The target was a Vibrio protein involved in releasing into the periplasm the ligands bound by outer membrane proteins.

Target sequence: MTEKVVQEPVQQQQAAPANQSKGASAQPVMIDQPAFVSQPIQPRYPRSARKRGIEGVALYEVWLDANGNQIKQVLIESSGAQMLDVSALRAIKQWQFSPHISGGQKVAHRVQIPVRFKLDG

Starting minibinder sequence: MSEVSKTVKGIEIRVTLIDEADGKPADIFLQFVDKDGDELDDPIDILKKVPKEIAKEVLKALKKILEELQ

All structures and outcomes reported here come from computational prediction, and none was measured.

The first mutant changed binder Phe29 to Ser, at a strand position that packed against Gln82 and Val86 on a target helix. The predicted effect on binding was detrimental, and the starting design remained the incumbent, or best design so far. The mutant could not be placed on the target with confidence. Serine is small and polar, and probably left uncovered the surface on which the ring had rested.

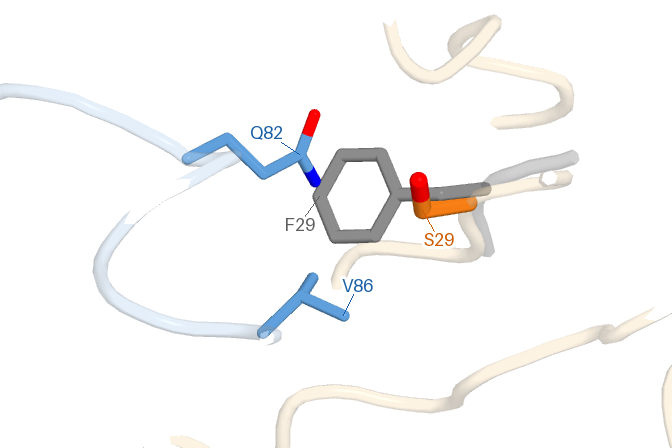
Binder Phe29 to Ser beside target Gln82 and Val86, with the old side chain in gray, the new one in orange and target residues in blue. Dashes in these pictures mark polar contacts in a single prediction; only those that persist from model to model count as bonds in the text.

The next mutant combined binder Ala21 to Asp with Gln31 to Ile. Ala21, in a loop, formed a backbone hydrogen bond with target Leu75 and packed against Ile76, while Gln31, on a strand, grazed target Val86. With both in place, the binder was predicted to underperform the incumbent. No reliable binding position emerged. A carboxylate beside nonpolar Ile76 may have been costly, although the two replacements were not separated.

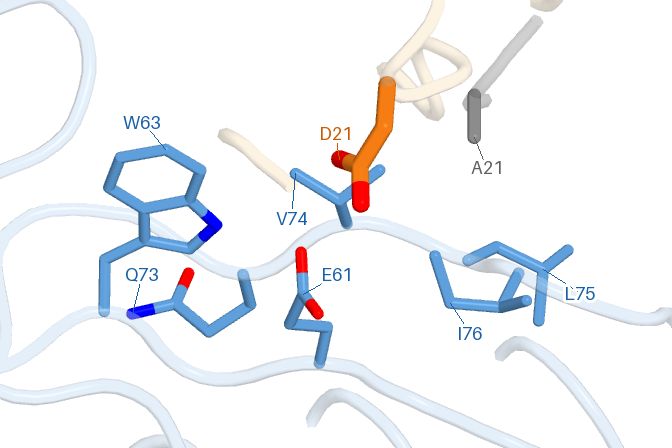
Binder Ala21 to Asp, overlaid on the earlier design's pose, with target Glu61, Trp63, Gln73, Val74, Leu75 and Ile76.

Binder Phe29 to Tyr was paired with Glu39 to Asp. Phe29 lay against target Gln82 and Val86, and the loop residue Glu39 against target Pro46. This mutant was predicted to bind more tightly, and both replacements were kept. Tyr29 retained the ring's contacts. Asp39 still touched Pro46 and added hydrogen bonds to target Arg47 and Ser48, including their backbones, while binder Asp34 gained a salt bridge to Arg47. The shorter acid appeared well placed to cap the start of this target helix, but its share of the gain was unresolved.

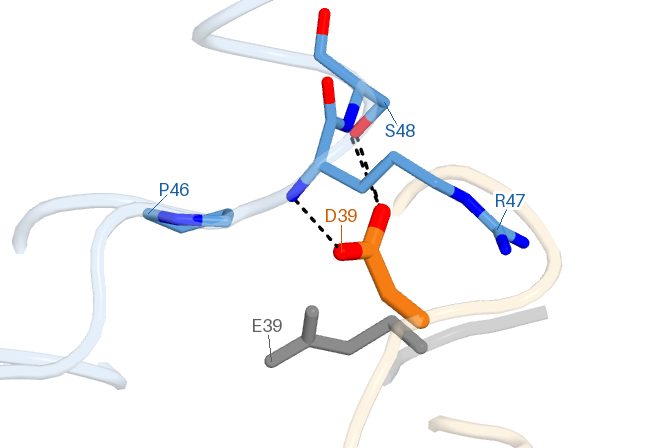
Binder Glu39 to Asp with target Pro46, Arg47 and Ser48.

Binder Glu3 to Ala and Gln31 to Arg were then made together. Glu3, on the first strand, formed a salt bridge with target Arg90, and Gln31 had only marginal contact with target Val86. The computed effect on binding was strongly detrimental, and the complex had no dependable geometry. Removing an acid and adding a base near Arg90 could both have made the local electrostatics less favorable.

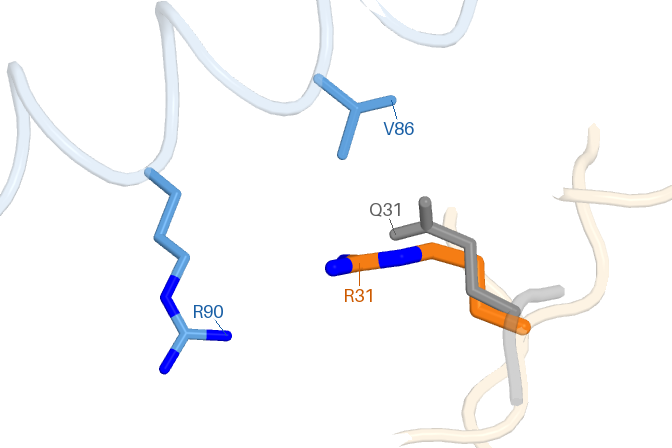
Binder Gln31 to Arg with target Val86 and Arg90.

Two binder loop residues were changed next, Gly37 to Ser and Pro43 to Trp. The backbone of Gly37 was hydrogen-bonded to target Arg44, and Pro43 rested on target Met83. With these replacements, the binder fell far below the incumbent in the prediction. Its placement became uncertain. Glycine permits unusual backbone angles and proline restricts them, so either change might have reshaped the loop, and tryptophan may also have been too bulky.

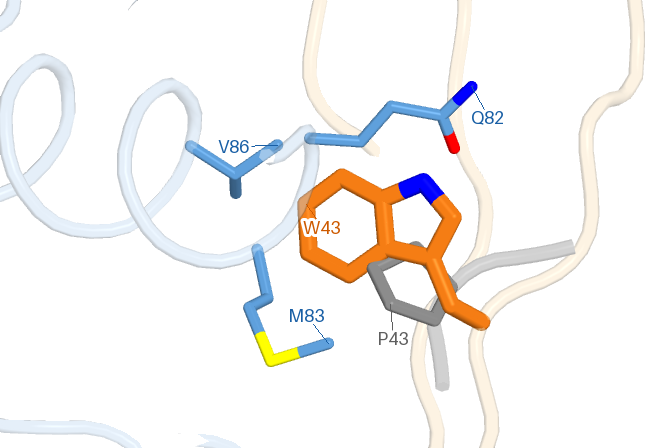
Binder Pro43 to Trp, overlaid on the earlier design's pose, with target Gln82, Met83 and Val86.

Another mutant carried binder Asp39 to Arg and Pro43 to Ser. Asp39 touched target Pro46 and hydrogen-bonded to Arg47 and Ser48, and Pro43 contacted target Met83. Modelled binding was much looser, and no trustworthy pose was obtained. Arginine would bring positive charge toward target Arg47 and could not accept hydrogen bonds as the acid had, while serine lacked proline's rigid, nonpolar ring. Either could have contributed.

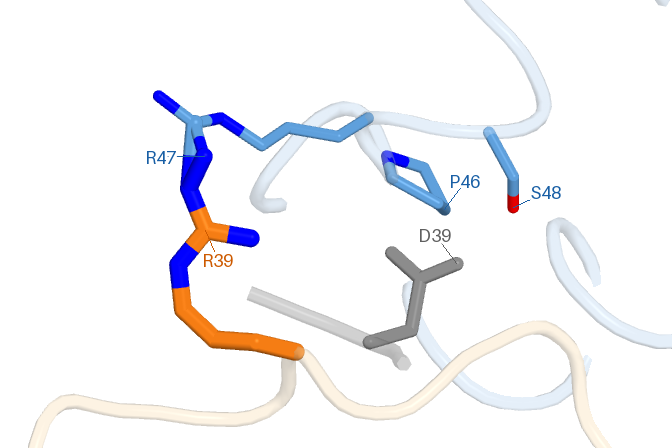
Binder Asp39 to Arg with target Pro46, Arg47 and Ser48.

Binder Asp19 to Val was combined with Asp45 to Glu, both on strands. Asp19 paired through its backbone with target Leu75, and Asp45 hydrogen-bonded to target Gln82. The predicted effect on binding was strongly favorable, and this mutant became the incumbent. Val19 kept the backbone bond, whereas Glu45 had no persistent target contact. Binder Ser2 now packed against target Lys93 and Asp39 against Arg47, but Ala21 lost contact with Ile76. Valine favors strand geometry far more than aspartate and may have steadied the pairing, though neither replacement was tested alone.

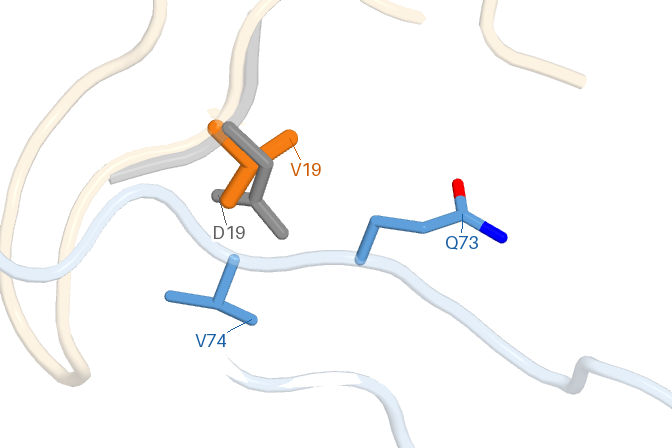
Binder Asp19 to Val with target Gln73 and Val74.

Binder Gly23 to Met altered a loop residue that had no lasting contact with the target. With methionine there, the binder was expected to underperform the incumbent. Met23 also stayed clear of the target. Binder Ala21 regained target Ile76, and Asp39 lost its packing against target Arg47. These shifts did not clearly explain the result, though the loop may have needed glycine's flexibility.

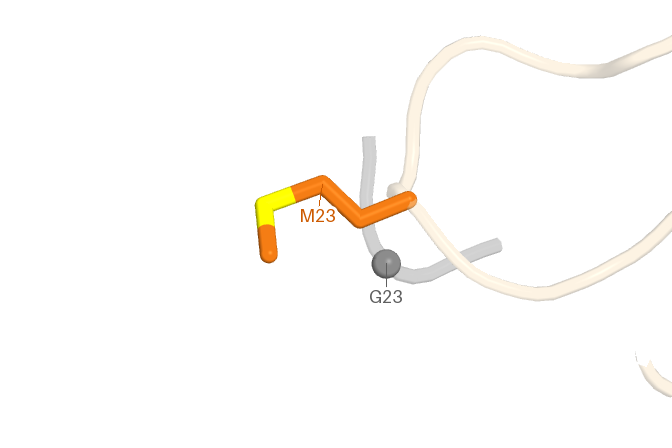
Binder Gly23 to Met, with no target residue near enough to be drawn.

The following mutant joined binder Ile18 to Val with Asp39 to Glu. Ile18, on the pairing strand, packed against target Leu75, Asp85 and Val86. Asp39 touched target Pro46 and Arg47 and hydrogen-bonded to Arg47 and Ser48. Binding was predicted to be looser. Val18 reached only Leu75, and Glu39 only Pro46. Valine was apparently too short to span the gap to the target helix and glutamate too long for the hydrogen bonds, but their separate costs were unknown.

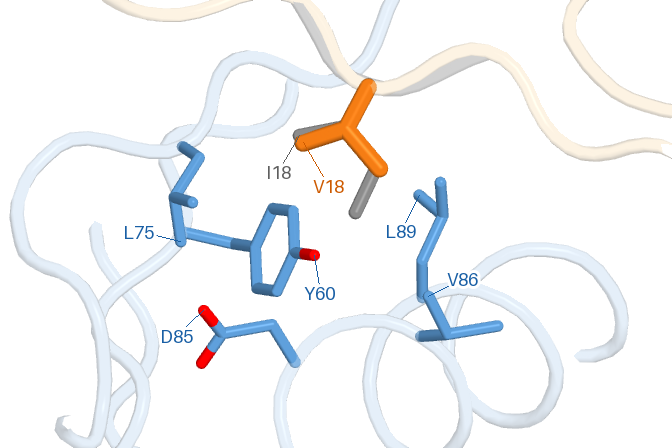
Binder Ile18 to Val with target Tyr60, Leu75, Asp85, Val86 and Leu89.

Binder Ala21 to Ile was examined alone. In the incumbent, Ala21 contributed a backbone hydrogen bond to target Leu75. The modelled effect on binding was strongly detrimental. Ile21 kept that bond and added packing against target Val74 and Ile76, so the contacts did not account for the loss. Taken with the Asp21 mutant, this suggested that the loop accommodated larger side chains poorly at this position.

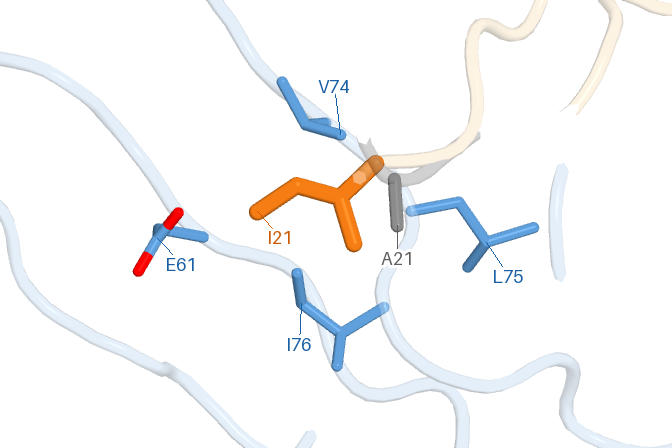
Binder Ala21 to Ile with target Glu61, Val74, Leu75 and Ile76.

Binder Glu3 to Trp replaced the acid that formed a salt bridge with target Arg90. With tryptophan in place, the binder was predicted to underperform the incumbent. Trp3 lay against target Arg90 and Lys93, and binder Asp39 no longer packed on target Arg47. An aromatic ring can stack against basic side chains, but here that seemed a poor substitute for an opposite charge.

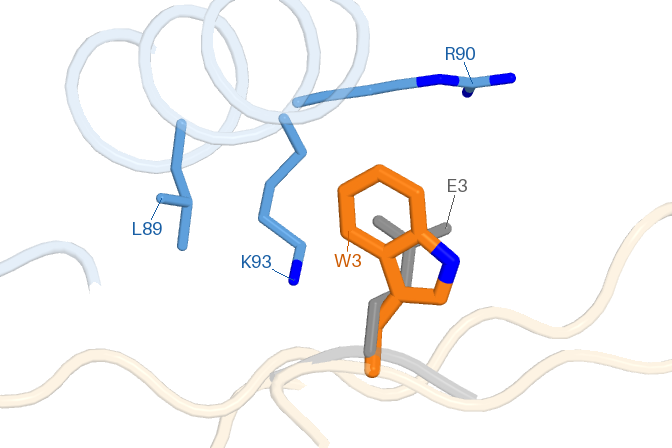
Binder Glu3 to Trp with target Leu89, Arg90 and Lys93.

Binder Pro25 to Leu changed a residue on the third strand that made no consistent target contact. The mutant was predicted to bind more tightly, and Leu25 was carried forward. The leucine did not engage the target either, but binder Val19 gained packing against target Val74, and Ala21 against Ile76. The benefit was probably indirect, since releasing proline's backbone constraint may have let the neighboring strand and loop settle against the target.

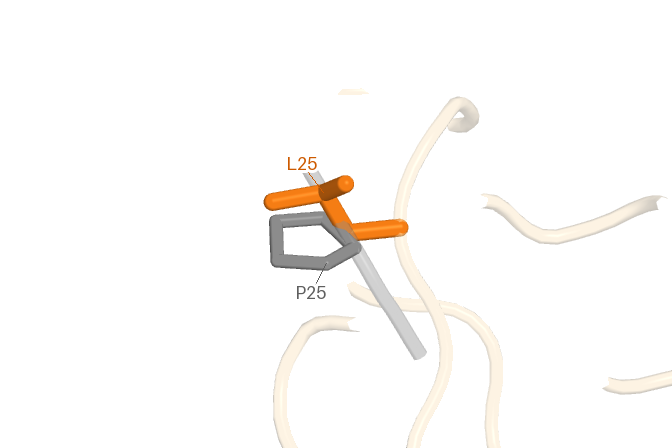
Binder Pro25 to Leu, with no target residue within drawing range.

Binder Asp34 to Leu and Asp42 to Asn were introduced together in the loop. Asp34 formed a salt bridge with target Arg47, while Asp42 formed one with target Arg52 and touched Met83. The computed effect on binding was detrimental. Leu34 had no stable target contact, and Asn42 kept only Met83. Binder Asp39 also lost its bond to the backbone of target Ser48, although Pro43 gained contact with target Gln82. The loss of both salt bridges to this basic patch was the likeliest cause.

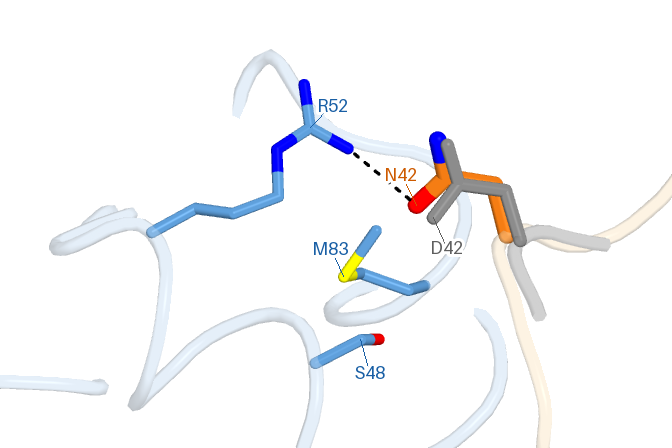
Binder Asp42 to Asn with target Ser48, Arg52 and Met83.

Binder Glu12 to Gly was tested with Asp39 to Glu. The strand residue Glu12 only brushed target Arg90, whereas Asp39 contacted target Pro46 and hydrogen-bonded to Arg47 and Ser48. With this pair, the binder trailed the incumbent in the prediction. Gly12 made no regular contact, and Glu39 again kept only Pro46. Binder Tyr29 lost target Val86 and Gly37 lost its bond to target Arg44, while Pro43 gained Gln82. The result was consistent with a preference for the shorter acid, although glycine could also have loosened its strand.

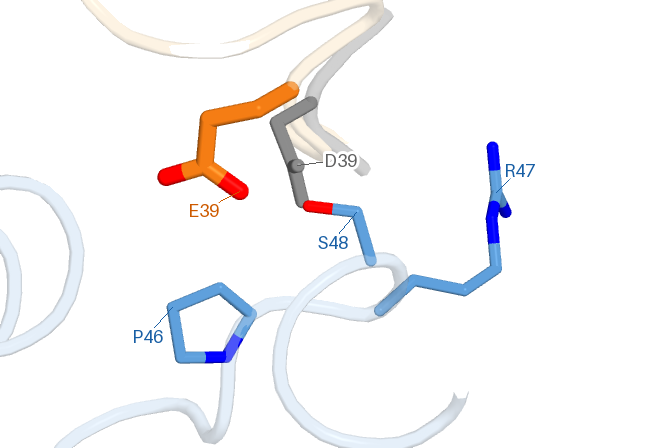
Binder Asp39 to Glu with target Pro46, Arg47 and Ser48.

Binder Pro43 to Ala, made alone, removed the ring that lay on target Met83. Predicted binding was much looser. Ala43 formed a backbone hydrogen bond to target Gln82 but no longer packed against Met83. Proline's packing, its rigidity or both therefore seemed important, in agreement with the double mutants that had carried tryptophan or serine here.

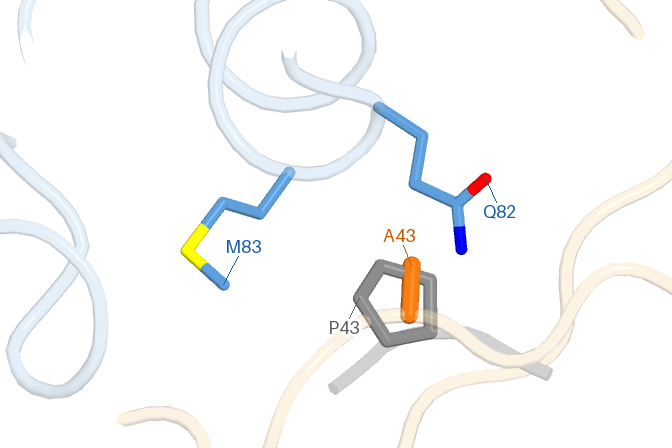
Binder Pro43 to Ala with target Gln82 and Met83.

Binder Arg14 to Asn changed a strand residue that packed against target Arg90, holding two positive charges close together. The predicted effect on binding was strongly detrimental. Asn14 scarcely reached Arg90, binder Thr16 lost target Val86, and Val19 lost target Val74. Binder Lys52 also ceased to lie near the like-charged target Lys72. Arginines can stack despite their charge, and that packing apparently outweighed any repulsion.

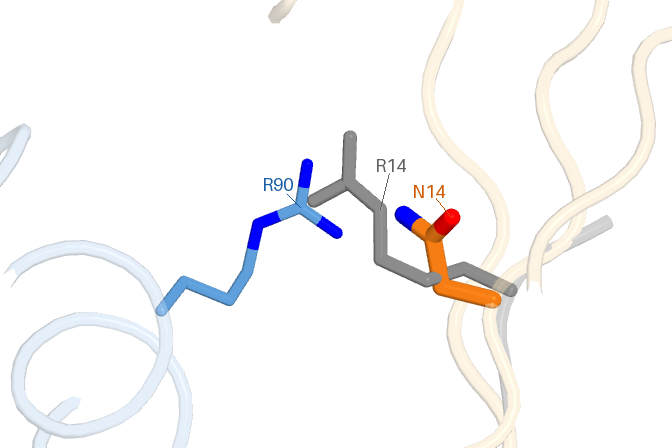
Binder Arg14 to Asn with target Arg90.

Binder Thr16 to Ile was combined with Ile18 to Val on the same strand. Thr16 touched target Val86, and Ile18 touched target Leu75, Asp85 and Val86. With both in place, the binder was expected to underperform the incumbent. Ile16 kept Val86 and binder Glu3 gained packing against target Arg90, but Val18 again reached only Leu75. The added bulk at position 16 probably failed to compensate for the shorter side chain at 18.

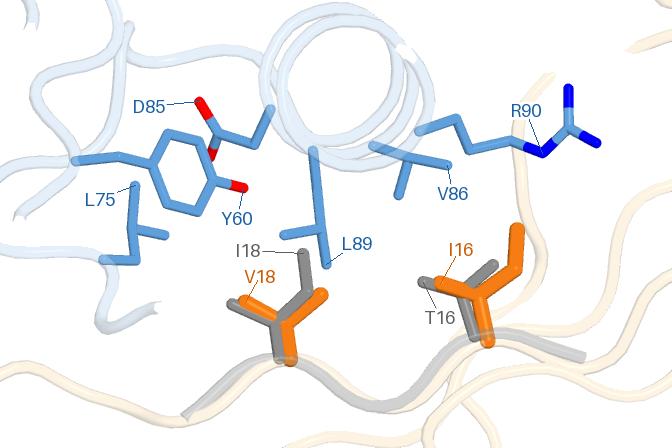
Binder Thr16 to Ile and Ile18 to Val with target Tyr60, Leu75, Asp85, Val86, Leu89 and Arg90.

Binder Tyr29 to Phe restored the starting residue where tyrosine lay against target Gln82 and Val86. The mutant was predicted to bind much more loosely. Phe29 touched the same two residues, so the contacts left the difference unexplained. This single replacement nevertheless showed that the prediction favored the hydroxyl in this background, perhaps because it suited the polar surroundings of Gln82.

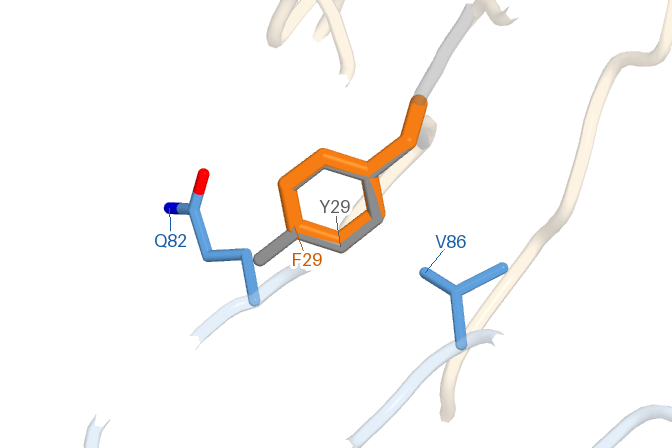
Binder Tyr29 to Phe with target Gln82 and Val86.

The best design overall was the incumbent established by Pro25 to Leu. It carried Asp19 to Val, Pro25 to Leu, Phe29 to Tyr, Glu39 to Asp and Asp45 to Glu. Its interface was modelled with confidence, and its predicted binding was far better than that of the starting design.

Final sequence: MSEVSKTVKGIEIRVTLIVEADGKLADIYLQFVDKDGDDLDDPIEILKKVPKEIAKEVLKALKKILEELQ

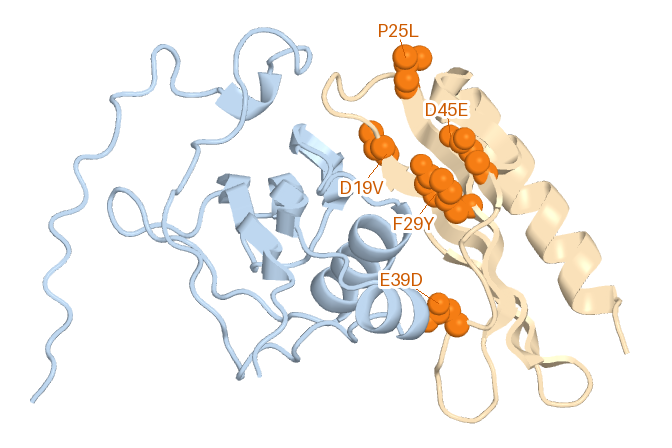
The final complex, with the target in pale blue, the binder in pale orange and side chains that differ from the start as orange spheres.

Overall, the predictions favored a binder that paired its backbone with target Leu75 through Val19 and a small Ala21, both also packing on the target's strand. The target helix bearing Gln82, Met83 and Val86 was best met by binder Ile18, Tyr29 and Pro43, supported by Thr16. Target Arg90 suited both an acid at binder position 3 and a stacking arginine at 14. The basic patch of target Arg44, Arg47 and Arg52 was matched by binder Asp34, Asp38 and Asp42, with the short Asp39 hydrogen-bonding to target Arg47 and Ser48. Away from the interface, binder Gly23 and Leu25 were preferred.

The predictions disfavored enlarging binder position 21, removing the ring or hydroxyl of Tyr29, and replacing Glu3, Arg14 or Pro43. They also disfavored shortening Ile18, lengthening Asp39 and neutralizing the loop acids, although that evidence came only from double mutants. Extra nonpolar contact and the removal of like charges did not in themselves improve predicted binding.